Side-chain chemistry in a minibinder for LptE

The starting design was a 71-residue minibinder that laid two helices against LptE, an LPS-assembly lipoprotein from Burkholderiales. Its structures and all the affinity changes described here were computed, with no binding experiments to support them.

Target sequence: MKRRHLLSFASLGALGAAAGLPGCGFELRKEPVYHFKTLALTGFVPHSPLAQELRRQVQRSTVRLVEDPNRADVIIDAEREVRDKTSVATTAAGQITEWQLRLSLDYSLRTAGGDILLPRTELRLTRDMNYSESAALAKEQEEASLQKAMQVEAVGLLLRRLAAVHLPN

Starting binder: SGMSPEEMREKMIEYMRSDIQYYIDKLREILMEVYAMYEEQGGEDEELKMMMKMILRMRMMLHQMAQMLPQ

Co-folded model of the target and the binder:
């Protein structure tokens, strides 16, 4: 192995040798505590990216996804789901210079027995994105990144709401 | 089912918008694959460049179709 390659790896390793975080004296942020064990998703549109991201994050939690709503402690009912992109600025010639990306979900939470845990609640996120036709390919990559970031944020908000839910007696 | 005609119409519009968005997303996936091939070939393949232009136009048309749907 050449010395130049070893030195490159050693310098990367040296950057990672920072002192560890103290275990005592710091309080880590508590993860959300859920007051139920099983969750079902209903009403999401086919191939919903929001539902996919929600499933992904729930799989990393203590809550277990079940397919049958009758077997779930809590059911998310997606009552209206919208993802769109609208122009918000144009040149005098009518060329679009700015898009607004929107992610919208109306949802409610219930039990299998029909108890309403949370009535219809609105979740709205937007991002603005500058646009030029000369950079259209790079802007497609930026759009995908912004949409993913909104989906992750929306699920984070939804999970925090789920952590506040308590089952009736 | 008890769904009113207006509620049924709103759900149909929601599903139509969802279908259009699905194809918009699929076209982006294809666009990124074609772009990767274009870059691997040094950015000189005129057929791949033409395919990317067509996909971008198809995505814009689908966005326009989605904007024609009621909110």
């Amino acid at each position: 192995m050449k010395r130049r390659h070893l030195l490159s790896f050693a310098s990367l390793g040296a950057l990672g040798a920072a002192a560890g975080l103290p275990g005592c004296g710091f309080e880590l942020r508590k993860e959300p505590v859920y007051h139920f064990k099983t969750l079902a998703l209903t009403g999401f549109v086919p191939h919903s990216p929001l539902a996919q991201e929600l499933r992904r994050q729930v799989q990393r939690s203590t809550v277990r996804l079940v397919e049958d709503p009758n077997r779930a402690d809590v059911i998310i009912d997606a009552e209206r789901e919208v993802r769109d992109k609208t122009s918000v600025a144009t040149t005098a010639a009518g060329q679009i210079t700015e898009w607004q990306l929107r992610l919208s979900l109306d949802y409610s939470l219930r039990t299998a027995g029909g108890d309403i845990l949370l009535p219809r609640t609105e979740l709205r996120l937007t991002r603005d994105m500058n646009y030029s036709e000369s950079a259209a390919l790079a802007k497609e990559q930026e759009e995908a990144s912004l949409q993913k970031a909104m989906q992750v944020e929306a699920v984070g908000l939804l999970l925090r709401r789920l952590a506040a839910v308590h089952l009736p007696n | 089912s008890g769904m009113s005609p207006e509620e049924m119409r709103e759900k149909m519009i929601e599903y139509m918008r969802s279908d259009i968005q699905y194809y918009i997303d699929k076209l982006r996936e294809i666009l990124m694959e074609v772009y990767a091939m274009y870059e691997e070939q040094g950015g000189e393949d005129e057929e791949l460049k033409m395919m990317m232009k067509m996909i971008l136009r198809m995505r814009m048309m689908l966005h326009q179709m989605a904007q024609m749907l009621p909110q």

Binder helix 1 ran across the target's Val45–His47 loop and the strand around Arg83, then reached a target helix bearing Leu137, Glu140 and Glu143. Binder helix 2 met that same helix, along with target Lys85 and Trp99. Each variant was made from the current lead, initially the starting design, and compared with it.

The first variant, Y35M/A66L, was expected to leave affinity about the same. In helix 1, methionine took over tyrosine's contact with target Leu137, suggesting that the ring was dispensable. Position 66, in helix 2, made no lasting target contact with either side chain.

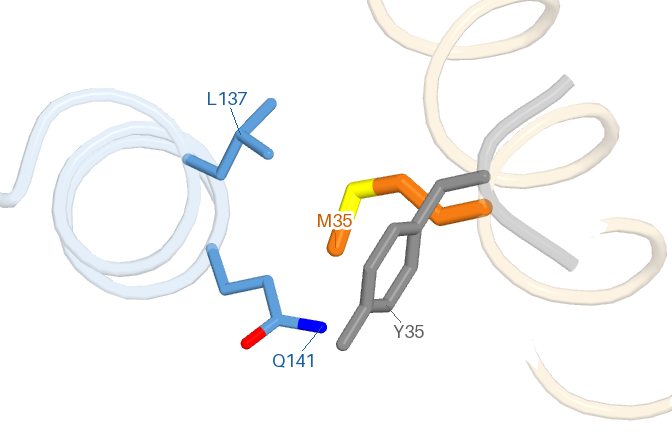
Y35M near target Leu137 and Gln141, with the old side chain gray, the new one orange and target residues blue. The close-ups each come from a single predicted structure, whose polar contacts are dashed; a bond that most other predictions lack is treated as absent in the text.

Q71Y, at the binder's C-terminus, made little difference to predicted affinity. Glutamine had hydrogen-bonded to target Arg102 and, through its backbone, to Arg80. Tyrosine only grazed them, so those bonds probably contributed little.

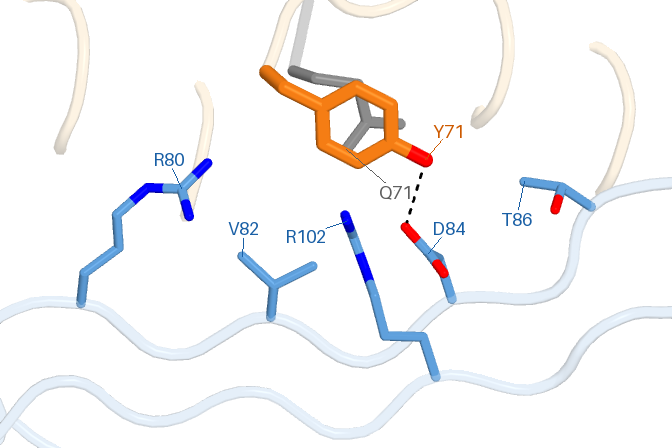
Q71Y near target Arg80, Asp84 and Arg102.

D25T was expected to reduce affinity. Asp25 in helix 1 had formed a salt bridge with target Arg83, whereas threonine offered a neutral hydrogen bond. The negative charge apparently mattered.

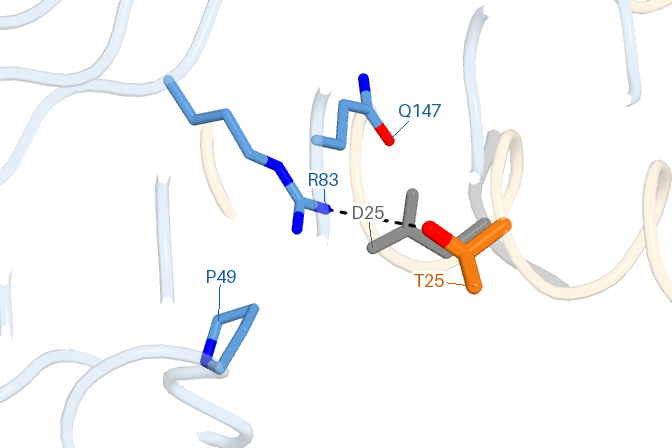
D25T near target Pro49, Arg83 and Gln147.

With Y22I/L31T/Y35F/Q67E, a large drop in affinity was expected. The original residues had contacted target His47, Leu137, Glu140 and the Lys85 backbone. The variant could not be placed reliably, and no single substitution could be blamed.

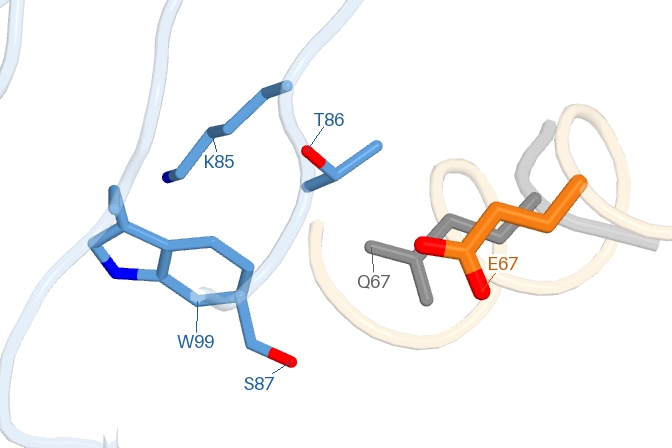
Q67E near target Lys85, Thr86 and Trp99.

Predicted affinity fell with E14S. Glu14 in helix 1 had rested against target Val45 and Arg80 and hydrogen-bonded to the Glu81 backbone. Serine hardly reached them, and binder Gln71 also lost its bond to Arg80. The new side chain was probably too short.

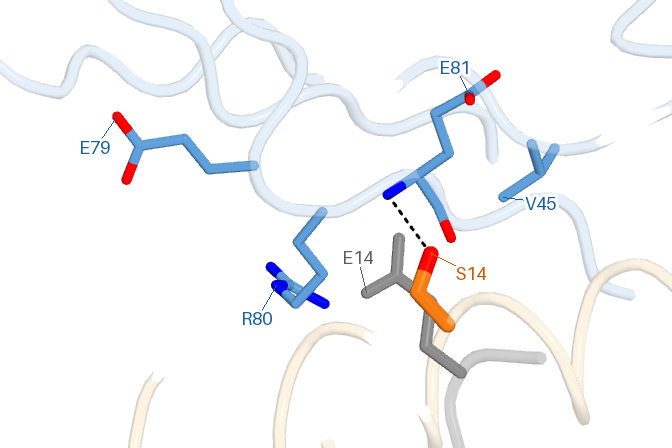
E14S near target Val45, Arg80 and Glu81.

K11H/S18F/D25Q/R59N was expected to reduce affinity sharply. It replaced residues touching the target's Glu79 backbone and Val45, and removed the charges pairing binder Asp25 with Arg83 and binder Arg59 with Glu140 and Glu143. Losing those salt bridges was a plausible cause, but no dependable pose emerged to check.

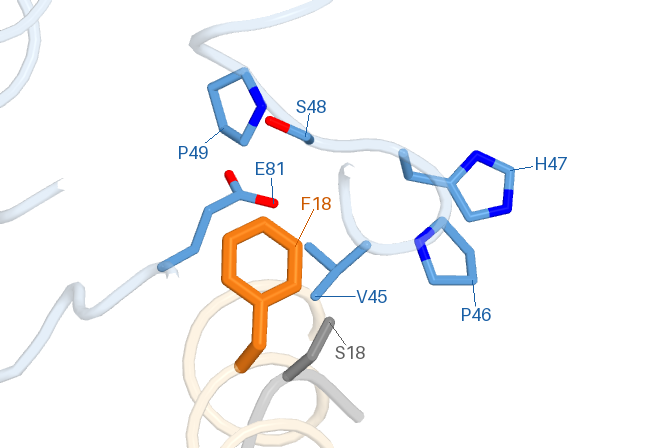
S18F near target Val45, Pro46 and His47.

For L31Y/Q71N, the expectation was lower affinity. Tyrosine kept leucine's contacts with target Leu137 and Glu140, but binder Arg59 no longer lay against Glu140, and Asn71 lost the terminal hydrogen bonds. Since Q71Y had shed those bonds harmlessly, the bulkier residue 31 was the likelier, though unproven, cause.

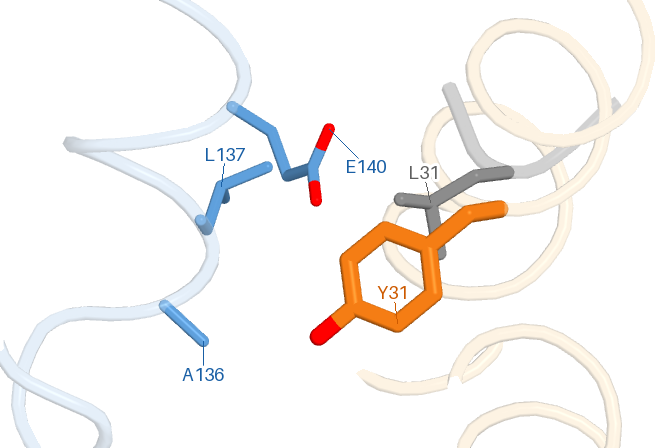
L31Y near target Ala136, Leu137 and Glu140.

R17K/M52F/H63P/Q71Y left expected affinity essentially unchanged. Binder positions 17 and 52 were marginal to the interface, and Pro63 preserved histidine's contact with target Lys85. The terminal bonds vanished, as did those contacts linking binder Leu31 to Leu137 and Gln67 to Lys85. Proline usually disrupts helices, and the contacts did not explain this tolerance.

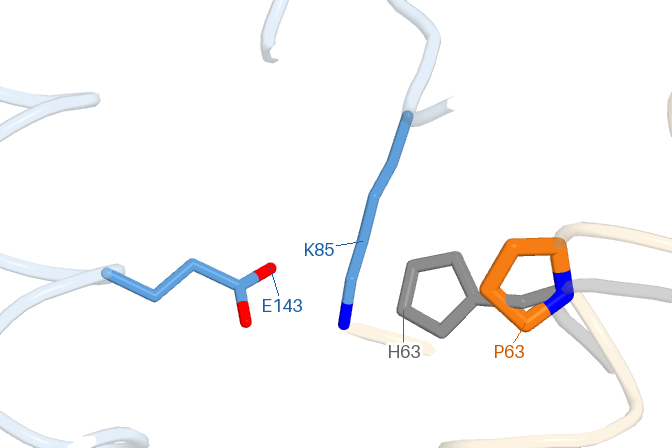
H63P near target Lys85 and Glu143.

E14R/Y22I/R28F/R59K was expected to lower affinity greatly. It reversed a charge beside target Arg80, removed the ring against His47 and altered both binder arginines paired with Glu140 and Glu143. With the binding position uncertain, these effects could not be separated.

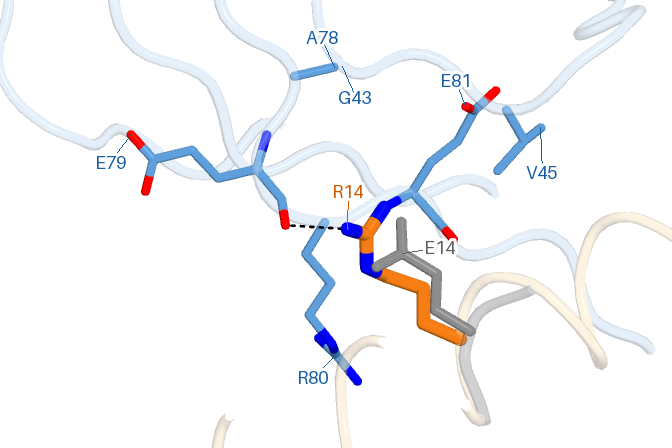
E14R near target Val45, Arg80 and Glu81.

Y22W/L31I/R59Y/Q71L brought a steep decline in predicted affinity and gave no trustworthy pose. It reshaped residues facing target His47, Leu137 and Arg102, and left position 59 in helix 2 without a charge to pair with the target glutamates. That last change may have contributed, but was not isolated.

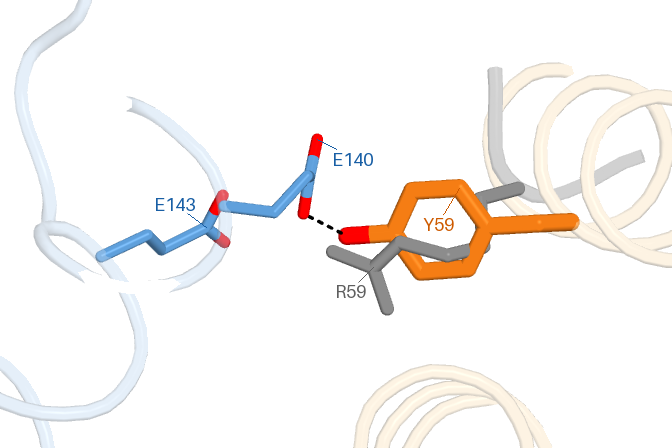
R59Y near target Glu140 and Glu143.

K11F alone was expected to reduce affinity severely. Lys11 in helix 1 had hydrogen-bonded to the backbone of target Glu79, which a phenylalanine side chain cannot do. The complex became too uncertain to show whether the lost bond or the added bulk was responsible.

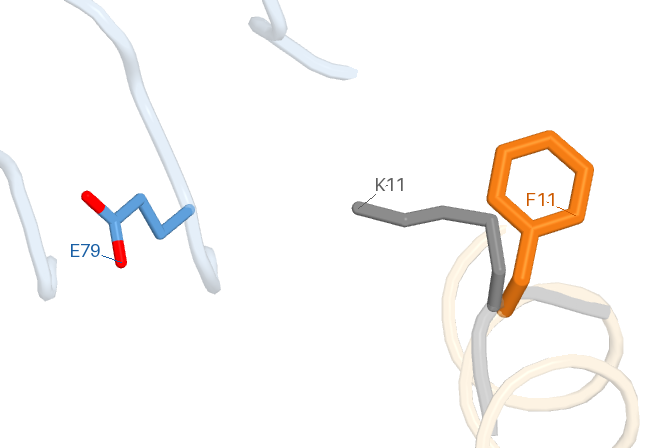
K11F near target Glu79.

No appreciable change in affinity was expected from Y22L. Leucine lay against the target's loop residue His47 as tyrosine had, suggesting that this helix 1 contact did not require a ring.

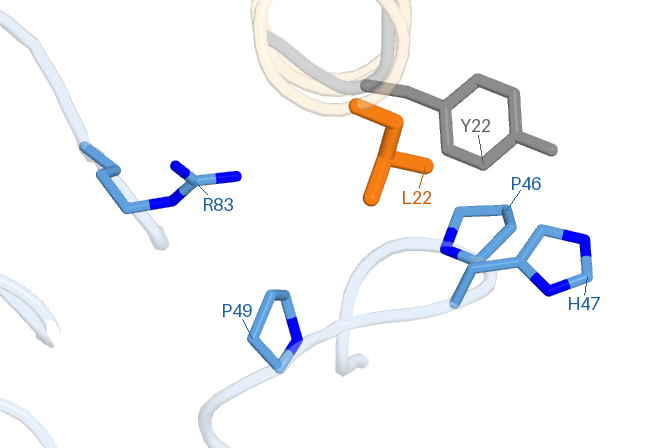
Y22L near target Pro46, His47 and Pro49.

R28F was expected to enhance affinity, and it became the current lead. Arg28 in helix 1 had formed salt bridges with target Glu140 and Glu143; phenylalanine instead settled against Glu140, Gln141 and Ala144. Binder Gln71 lost its hydrogen bonds, while Arg59 was no longer close to the like charge of target Lys85. Covering alanine and the carbon stems of polar residues was perhaps worth more than exposed salt bridges. R28F had also been part of a much poorer combination, showing how grouped substitutions can hide a useful one.

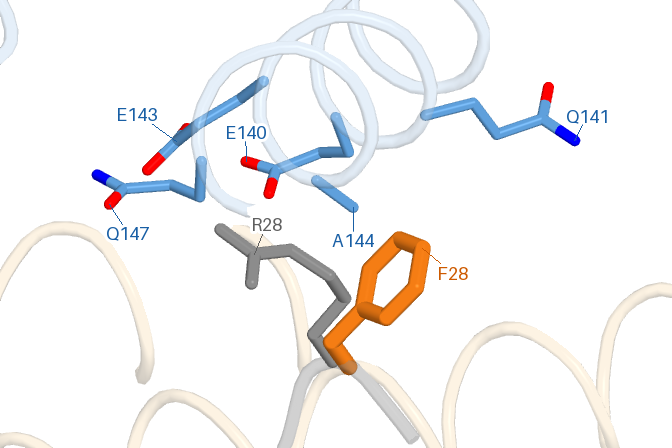
R28F near target Glu140, Gln141, Glu143 and Ala144.

S18L lowered the expected affinity. Ser18 in the lead's helix 1 touched target Val45 and hydrogen-bonded to the Pro46 backbone. Leucine kept only the Val45 contact, while binder Glu14 and Tyr15 lost their contacts with Val45 and Pro46, respectively. The larger side chain may have pushed its neighbours off the loop.

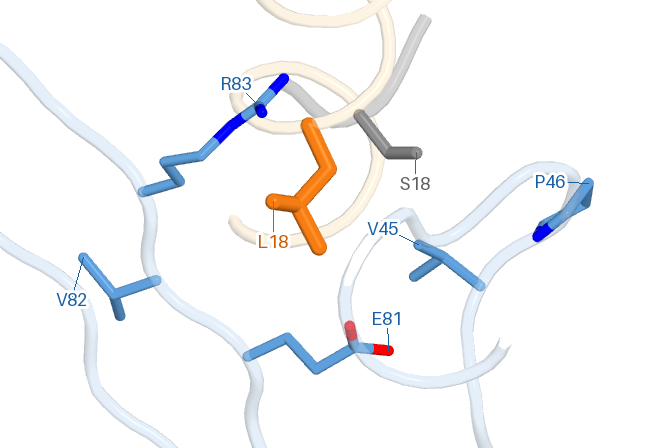
S18L near target Val45, Pro46 and Glu81.

Y23L/L56M was expected to enhance affinity, and both substitutions were kept. Position 23 had no persistent target contact before or after. In helix 2, Leu56 of the lead touched only target Glu140, whereas flexible methionine also reached Ala136 and Leu137. Binder His63 gained a hydrogen bond to Glu143. The contacts pointed to Met56, although neither substitution was tried alone.

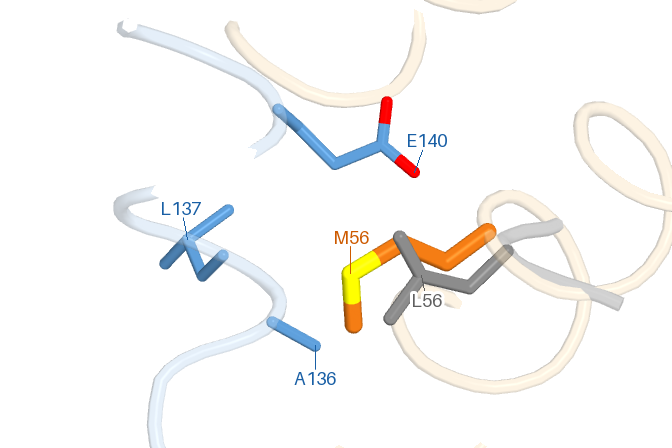
L56M near target Ala136, Leu137 and Glu140.

Q71R was predicted to bind about as well as the current lead. Where glutamine now only brushed the target, arginine formed a salt bridge with Asp84 but also approached the positive Arg102. Attraction and repulsion may have cancelled, or the terminus may simply have mattered little.

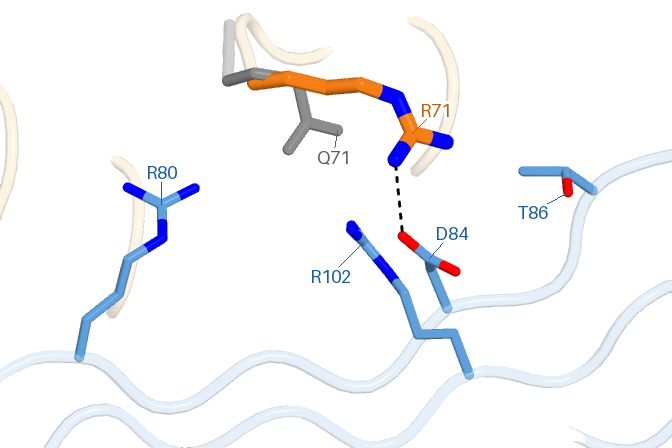
Q71R near target Asp84 and Arg102.

A gain in affinity was expected from E14M/S18A/Q21Y/Y35N, which became the current lead. Met14 retained the contacts with target Val45, Arg80 and Glu81, giving up a hydrogen bond but removing a negative charge beside Glu81. Ala18 stayed against Val45 without serine's hydrogen bond, suggesting that small size mattered more there. Tyr21 kept glutamine's contact with Arg83 and hydrogen-bonded to the backbone of Lys85 instead of Arg83. Asn35 largely withdrew from target Leu137, which binder Met52 now touched, and binder Gln67 lost contact with Thr86. Credit belonged to the set as a whole.

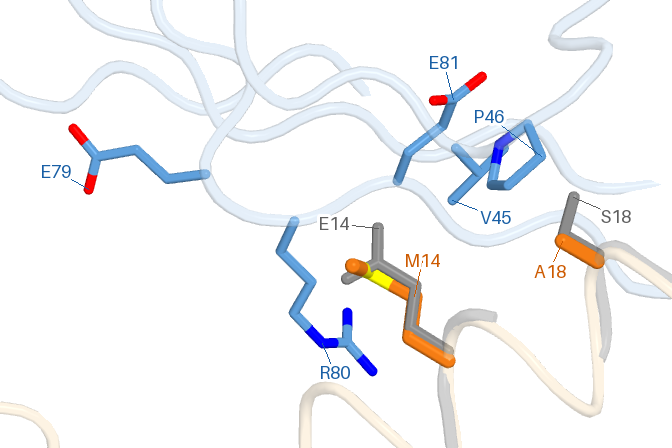
E14M and S18A near target Val45, Pro46, Arg80 and Glu81.

M14K/A18K/L31R/M32F was expected to reduce affinity markedly. The original residues had lain against target Val45, Arg80, Glu81, Leu137, Glu140 and Gln141. The binder now sat differently: Lys14 paired with target Asp115, Lys18 touched Gly113, Arg31 skimmed Val45 and Pro46, and Phe32 found no stable partner. Putting positive charges on a nonpolar face probably disfavored the original pose.

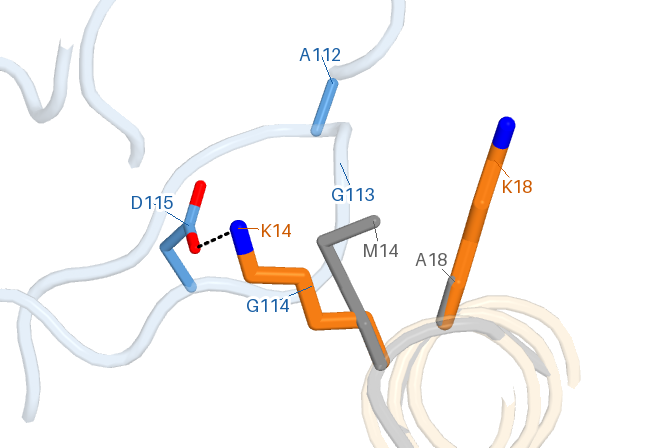
M14K and A18K near target Gly113 and Asp115, with the old binder laid onto the new pose.

The best design overall therefore combined R28F, Y23L/L56M and E14M/S18A/Q21Y/Y35N. Its interface was modelled with confidence, and it was expected to bind far more tightly than the starting design.

Final binder: SGMSPEEMREKMIMYMRADIYYLIDKLFEILMEVNAMYEEQGGEDEELKMMMKMIMRMRMMLHQMAQMLPQ

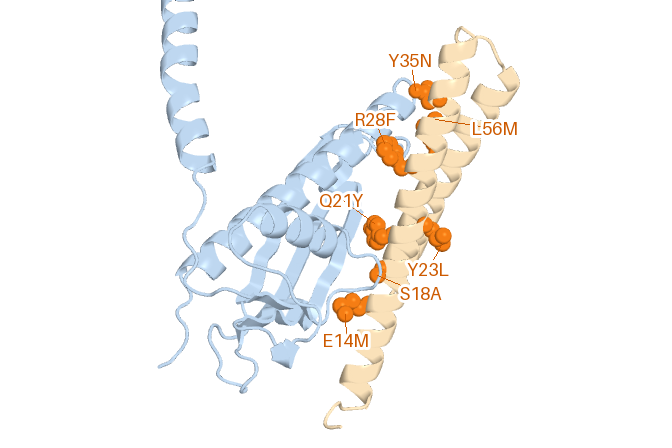
The final complex, with the target pale blue, the binder pale orange and side chains that differ from the start as orange spheres.

The predictions favored nonpolar cover for the target helix from Ala136 to Ala144, most clearly phenylalanine at binder position 28, supported by Leu31, Met32 and Met56. Near target Val45, they favored a long side chain such as methionine at 14 and a small one at 18. At target Arg83 they favored a negative charge at 25, with Tyr21 alongside in the best design. Binder Arg59, paired with Glu140 and Glu143, seemed worth keeping, although it was never changed alone. Positions 22, 35 and 71 allowed more freedom. The changes to avoid were phenylalanine in place of Lys11, shortening 14 to serine, bulk at 18, neutralizing 25 and, less certainly, tyrosine at 31 or several positive charges on the nonpolar face.